Editing a nanobody against an aphid DUF4806 protein

The target is a DUF4806 domain-containing protein from Aphidinae.

Target sequence: MDNRSNSAFPQPKLPASLVDLLPINSNKTLYAVESLLQVEGCIKNKEELVKDFLLLKIGNRHNSLNSAVTAIFDLCFERSYASIFSYHGKTKKSFKALGIFQVMQDTLSGRVNSPQDTDTITKVIINILKHAKK

Starting nanobody, numbered sequentially rather than by an antibody scheme: QVQLVESGGGLVQAGDSLRLSCAASGRTSDLYQIGWFRQAPGKERERVASINWDDGDTDYADSVKGRFTISRDNAKRTLYLQMNTLKPEDTAVYYCAAASLSLKQYWGQGTQVTVSS

Computed backbone of the complex, before any changes:
């Protein structure tokens, strides 16, 4: 609804598949990914495409939620680029506001059985962002 | 939180020039794109010009190329639209708008530009 009225800013040239932009390593790539997740009329289909890709890549190899979150993060972002974010975005750009972060959470939802698991995801992300300097 | 405030609109005659200003305040480091949009009565809002906050790349609608120039003053956090050779079809409410990397959008209140024939 709002996304369609606001697609008027210039859009980057986009590859045939959104997953070809992963891992995100620049502002240009991030803008492209976020734009594809919100601008098209089939927003849900593009989110499902990314989710299915992420599920395929991590498979059943990760025994802990911490390990799964870390693997999903590394599929989506280069650590060096991620240094521009903090989780809440008080002094840096907000990570929690990203559409791709919602897709990461959706991908992990099958591993979430309690509010404690949700807290674990947040804590792992905060830790990764703190150590993403460089 | 970014606030955008436009100024400089008014009534002018065809062929005149006018300069719009947009003062940006708050967390302007969050911005990735900023630009000018316009909406004439009974028409859809359209992009007029934009500038990329990171690299300064500009983009213009075909209808204004060669007549309008977008620029910014980094020190004042101010965006400008220089509008030359104005035509009656340029009559609209002009909005300053911006987007972050997460596509959060910020809009100004708009300033009226009226070009009489």
């Amino acid at each position: 609804m709002d996304n369609r009225s606001n697609s008027a800013f210039p859009q980057p040239k986009l590859p045939a598949s959104l997953v070809d932009l992963l891992p995100i390593n620049s502002n240009k790539t991030l803008y492209a990914v976020e734009s594809l997740l919100q601008v098209e009329g089939c927003i849900k289909n593009k989110e499902e495409l990314v989710k299915d890709f992420l599920l395929l890549k991590i498979g059943n190899r990760h025994n802990s939620l911490n390990s799964a979150v870390t693997a999903i993060f590394d599929l989506c972002f280069e650590r060096s680029y991620a240094s521009i974010f903090s989780y809440h975005g008080k002094t840096k750009k907000s990570f929690k506001a990203l559409g791709i972060f919602q897709v990461m959470q959706d991908t992990l939802s099958g591993r979430v059985n309690s509010p404690q698991d949700t807290d674990t995801i947040t804590k792992v992300i905060i830790n990764i962002l703190k150590h993403a300097k460089k | 939180q970014v606030q955008l405030v436009e100024s400089g609109g008014g009534l002018v005659q065809a062929g005149d020039s006018l300069r719009l200003s947009c003062a940006a305040s708050g967390r302007t480091s969050d911005l990735y794109q900023i630009g000018w949009f316009r909406q004439a009565p009974g028409k859809e809002r359209e992009r007029v010009a934009s500038i990329n906050w990171d690299d300064g790349d500009t983009d213009y609608a075909d209808s204004v190329k060669g007549r309008f120039t977008i620029s910014r003053d980094n020190a004042k956090r101010t965006l400008y639209l220089q509008m030359n050779t104005l035509k009656p079809e340029d009559t609209a409410v002009y909005y300053c708008a911006a987007a972050s990397l997460s596509l959060k959008q910020y809009w100004g209140q708009g300033t009226q530009v009226t070009v009489s024939s």

Every structure and every effect on binding here is a computer prediction, not a measurement.

Q: Does A99Q, in the binder's CDR3, leave binding unchanged?

A: No, predicted binding goes up. Alanine only rests against target F9, whereas the longer glutamine keeps that contact and hydrogen-bonds to target Y31, which plausibly helps. CDR1 also gains hydrogen bonds, from binder R27, D30 and L31 to target H88, S94 and K93 respectively. The edit is kept.

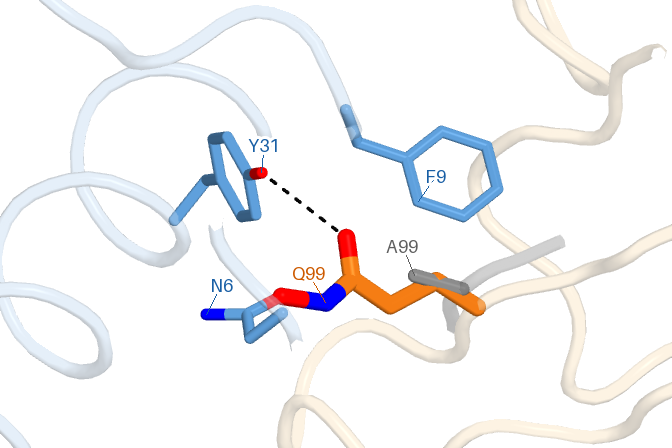
A99Q near target N6, F9 and Y31, with the old side chain gray, the new one orange and target residues blue. Each close-up shows one of several predicted models, with close polar atoms joined by dashes; a bond that most other predictions lack is treated as absent in the text.

Q: Is S29N/A98E harmful or helpful to the complex?

A: Very harmful, by prediction. In CDR1, N29 adds a hydrogen bond to the backbone of target T91, but the bonds just gained by R27, D30 and L31 disappear. Binder position 98 only grazes target F9 before and after. Neither edit can be blamed alone, and both are dropped.

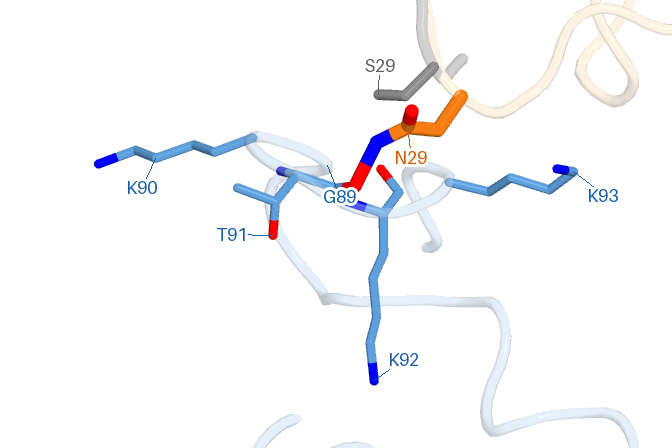
S29N beside the target loop from G89 to K93.

Q: Would Q33Y, in CDR1, be a gain or a loss for binding?

A: Neither one; computed binding is about the same. Glutamine touches target F9 and hydrogen-bonds to Y31, while tyrosine lies against the rings of F9, P10 and Y31. Broader packing may offset the loss of that bond and of the salt bridge from binder D54 to target K93. The edit is not kept.

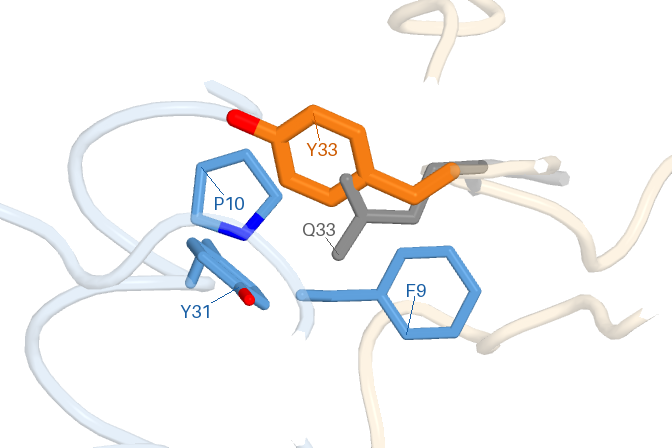
Q33Y with target F9, P10 and Y31.

Q: Does binding stay the same with D54N, in CDR2?

A: No, it is predicted to fall sharply. Aspartate hydrogen-bonds to target N27 and forms a salt bridge with K93. With asparagine, the nanobody cannot be placed reliably on the target. The two side chains are similar in size, so the missing negative charge is the likely cause. D54 stays.

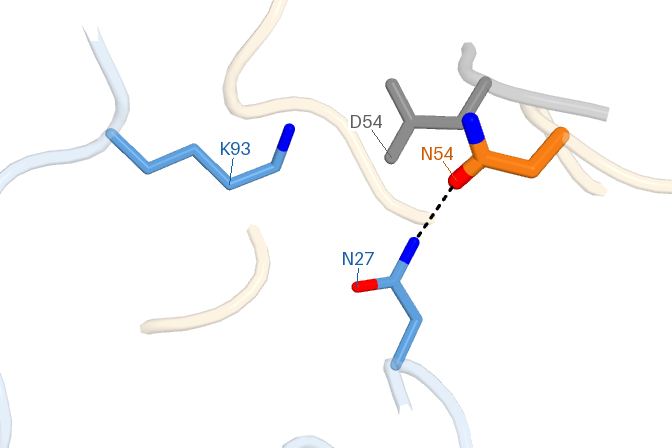
D54N with target N27 and K93.

Q: Does the CDR1 pair D30E/Q33V help or harm the complex?

A: It harms the modelled complex badly. D30 had bonded to the backbone of target S94, and Q33 to target Y31; now no dependable arrangement emerges. Glutamate may be too long for the first bond, and valine's side chain cannot make the second, but this step does not separate them. Both are discarded.

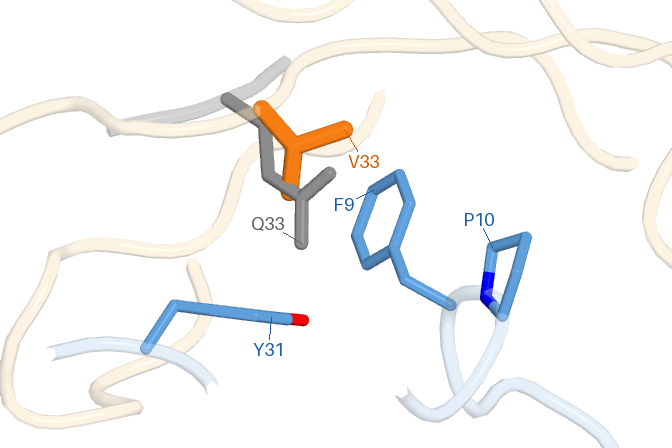
Q33V with target F9, P10 and Y31.

Q: Would S102N, in CDR3, be a gain or a loss?

A: A large predicted loss. Serine sits against target A97 and L98, while asparagine only brushes them, and target K93 loses its bonds to binder L31 and D54. The site may have room only for a small side chain. S102 stays.

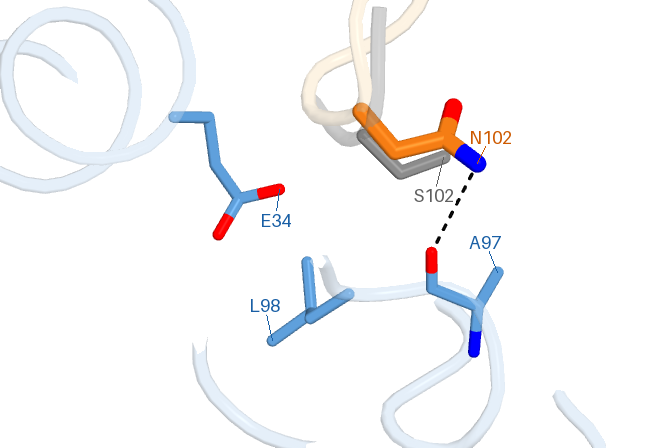
S102N near target E34, A97 and L98.

Q: Does Q33Y/D55E leave binding unchanged?

A: No, computed binding rises. Y33 again covers target F9, P10 and Y31, while CDR2 position 55 makes no lasting contact with either side chain. Since Q33Y alone was neutral, D55E appears to matter, by itself or with the tyrosine, though the contacts do not show how. Both join A99Q in the best design so far.

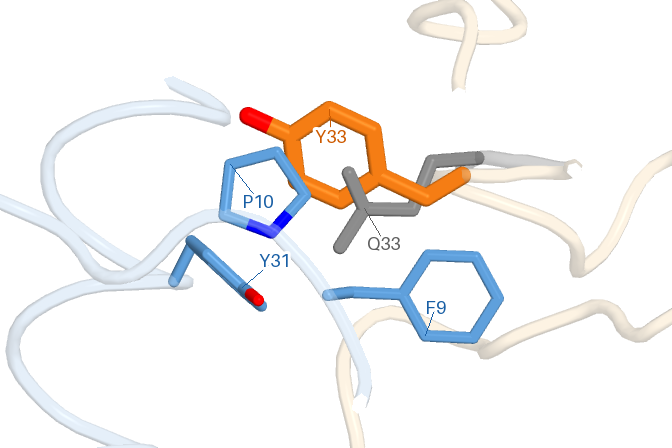
Q33Y, made alongside D55E, with target F9, P10 and Y31.

Q: Is D30M, in CDR1, harmful or helpful?

A: The prediction says very harmful. Methionine cannot reproduce aspartate's hydrogen bond to the backbone of target S94, and the binder's placement becomes uncertain. This suggests that a short, polar side chain helps hold CDR1 to the target loop. D30 stays.

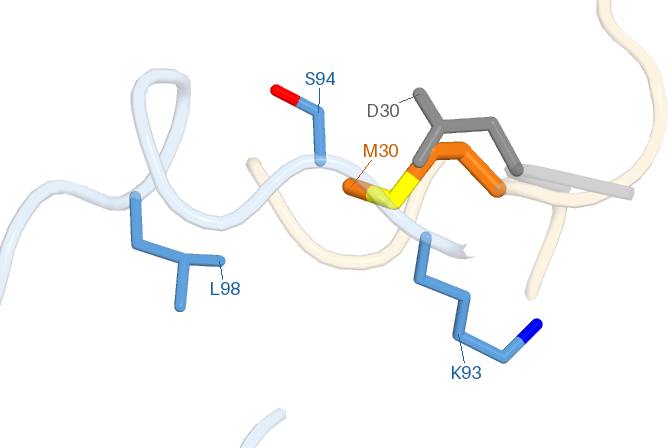
D30M near target K93, S94 and L98.

Q: Would binding gain or lose from Y32D/K104R?

A: It is expected to lose heavily. Y32 in CDR1 lies against target N27 and Y31, whereas K104 in CDR3 hardly reaches target A97. The edited complex is too uncertain to read. Removing an aromatic ring from the target helix seems the likelier cause, but it is not tested alone. Neither edit is kept.

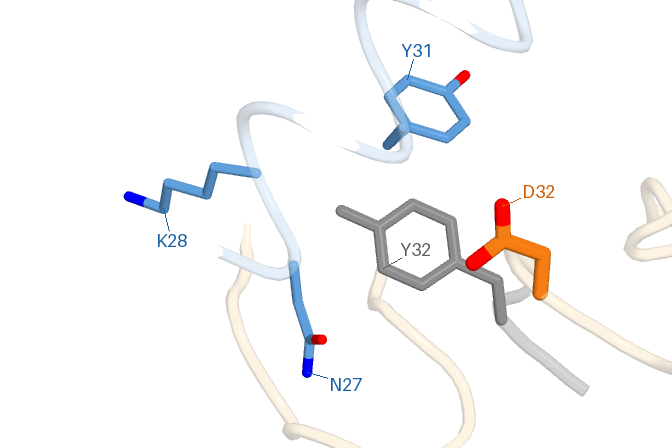
Y32D beside target N27, K28 and Y31.

Q: Is binding unchanged by Y33W/L103E?

A: No, predicted binding drops steeply. Y33 had covered target F9, P10 and Y31, and L103 in CDR3 had leaned on the target helix at Y31, E34 and Q38. No trustworthy placement remains. Glutamate could repel target E34, tryptophan could be too bulky, or both. The pair is dropped.

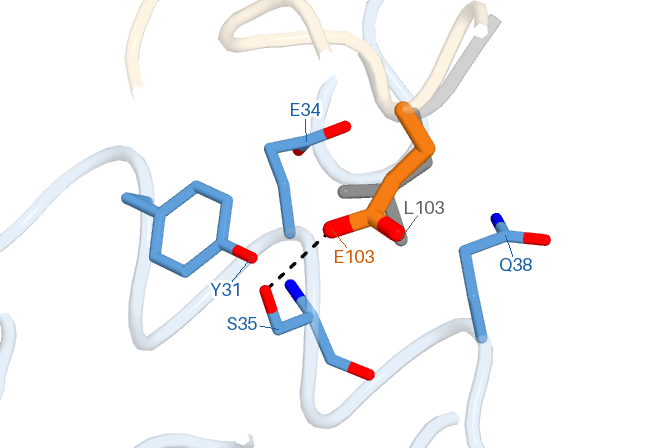
L103E with target Y31, E34, S35 and Q38.

Q: Is I34M, in CDR1, helpful or harmful to the complex?

A: Very harmful, as computed. Both side chains merely skim target F9, so direct contact does not explain it. Binder S29 and D30 lose their bonds to the backbone of target T91 and S94, and R27 shifts from target H88 to G89. Isoleucine may support the shape of CDR1 from within, and it stays.

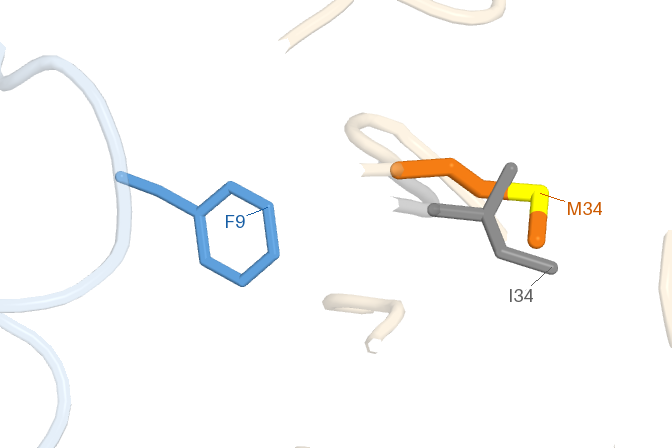
I34M with target F9.

Q: Would D30W/L103V be a gain or a loss?

A: A large loss in predicted binding. Tryptophan spreads over target K93, S94 and L98 but gives up the bond to S94, and binder R27 and S29 lose bonds to the same loop. Valine keeps target Y31 and E34 while trading Q38 for S35. The result fits a need for D30, although valine may contribute. Both are discarded.

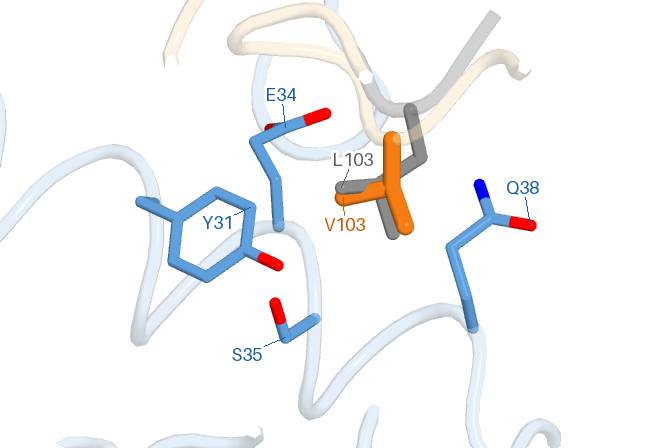
L103V with target Y31, E34, S35 and Q38.

Q: Does the CDR3 pair S102N/Q105R leave binding where it is?

A: No, modelled binding goes far down. R105 reaches target F9 and bonds to the backbone of S7, where glutamine had only faint contacts nearby. But N102 again loosens from target A97 and L98, and CDR1 loses contacts with target H88, K90 and T91. S102N hurt on its own and may be enough to explain this. Neither is kept.

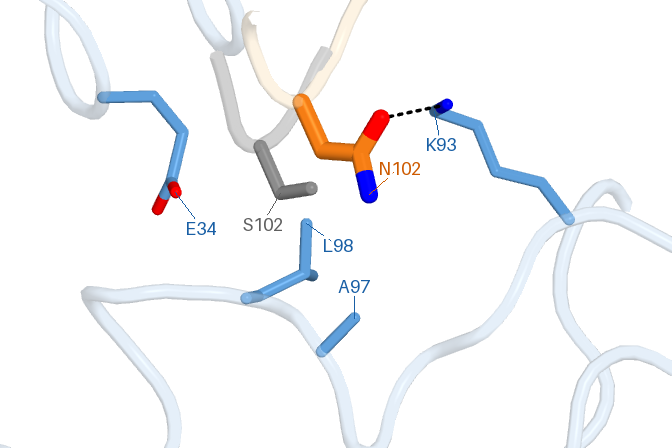
S102N near target E34, K93, A97 and L98.

Q: Is the reversal Q99A harmful or helpful?

A: It is predicted to be very harmful. Alanine still touches target F9, but the hydrogen bond to target Y31 is gone, as are CDR1 contacts with target H88, K90 and T91. As in the first step, glutamine seems to steady the interface beyond its own neighbours. Q99 stays.

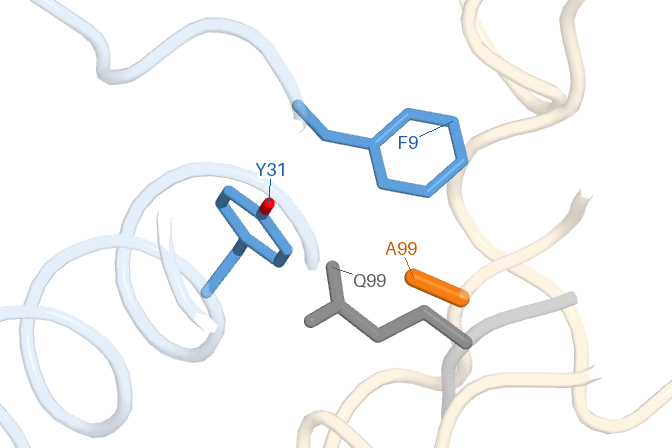
Q99A with target F9 and Y31.

Q: Would S29A/Y33V, both in CDR1, be a gain or a loss?

A: A predicted gain. A29 trades the bond to target T91 for packing against K92, and keeps its backbone bond to K93. V33 touches only target F9, but binder R47 now meets target P10, Q99 settles against target Y31, and E55 hydrogen-bonds to target N27. Smaller side chains may let their neighbours fit closer, though neither edit can take sole credit. Both are kept. That valine is tolerated here also points to D30E as the earlier problem in D30E/Q33V.

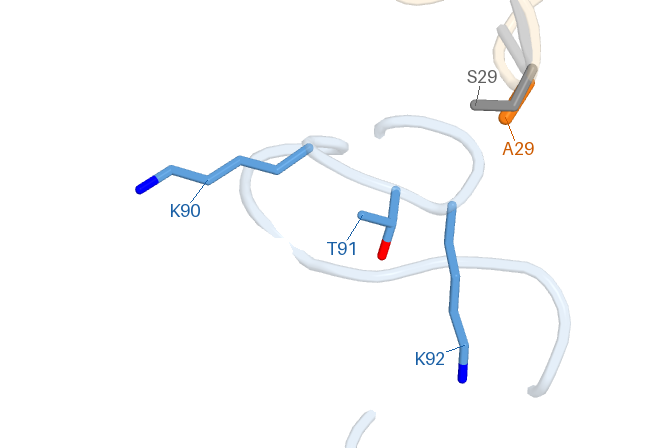
S29A beside target K90, T91 and K92.

Q: Does V33A/D54N leave binding unchanged?

A: No, computed binding falls a long way. V33 had touched target F9 and D54 had paired with target K93; without them, no reliable complex is predicted. D54N did similar damage alone, so the lost charge is again suspect, while alanine's share is unknown. Both are dropped.

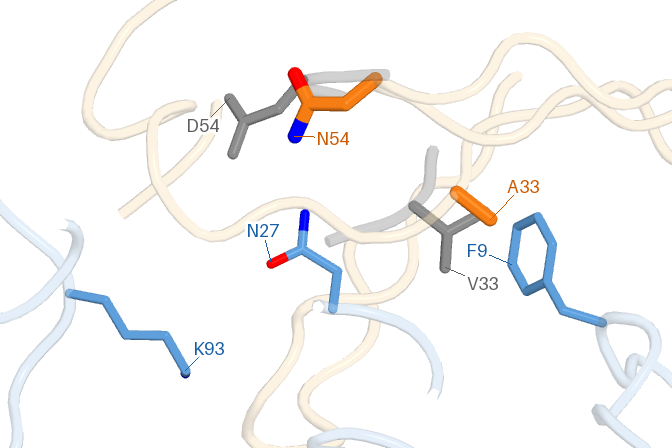
V33A/D54N with target F9, N27 and K93.

The best design overall carries S29A/Q33V/D55E/A99Q. It is predicted to bind far better than the starting nanobody, with moderate confidence in the modelled interface.

Final sequence: QVQLVESGGGLVQAGDSLRLSCAASGRTADLYVIGWFRQAPGKERERVASINWDEGDTDYADSVKGRFTISRDNAKRTLYLQMNTLKPEDTAVYYCAAQSLSLKQYWGQGTQVTVSS

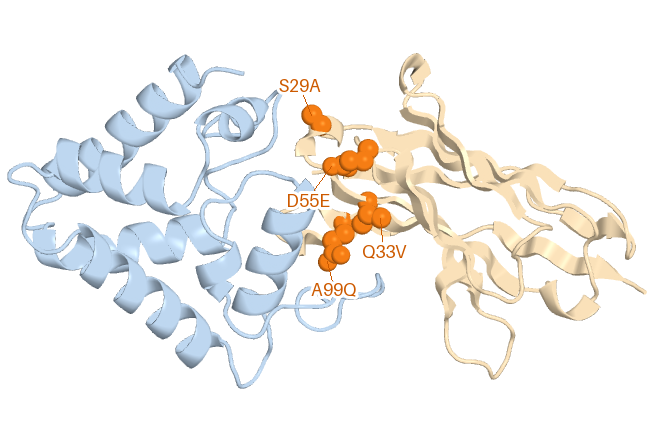
The whole final complex, with the target pale blue, the binder pale orange and side chains that differ from the start as orange spheres.

What does this target want from a binder? Along its loop from H88 to S94, the predictions favor precise polar contacts: binder R27 and D30 bonding to the target backbone, the backbones of A29 and L31 bonding to target K93, and a negative D54 opposite that lysine.

On the target helix around Y31, they favor aromatic Y32 and hydrophobic L101 and L103 for packing, with Q99 hydrogen-bonding to target Y31 and E55 to target N27. A small S102 suits target A97 and L98. Target A8, F9 and P10 are cradled largely by nonpolar contacts from binder V33 and framework F37, R47 and W107, with position 33 accepting glutamine, tyrosine or valine in suitable company.

The predictions argue against neutralizing D54, replacing D30, shortening Q99 to alanine, or introducing S102N or I34M. Acidic residues at binder positions 32 and 103 also look unfavorable, though they appear only in paired edits. Above all, they favor keeping CDR1 bonded to the target loop over adding new contacts at its expense.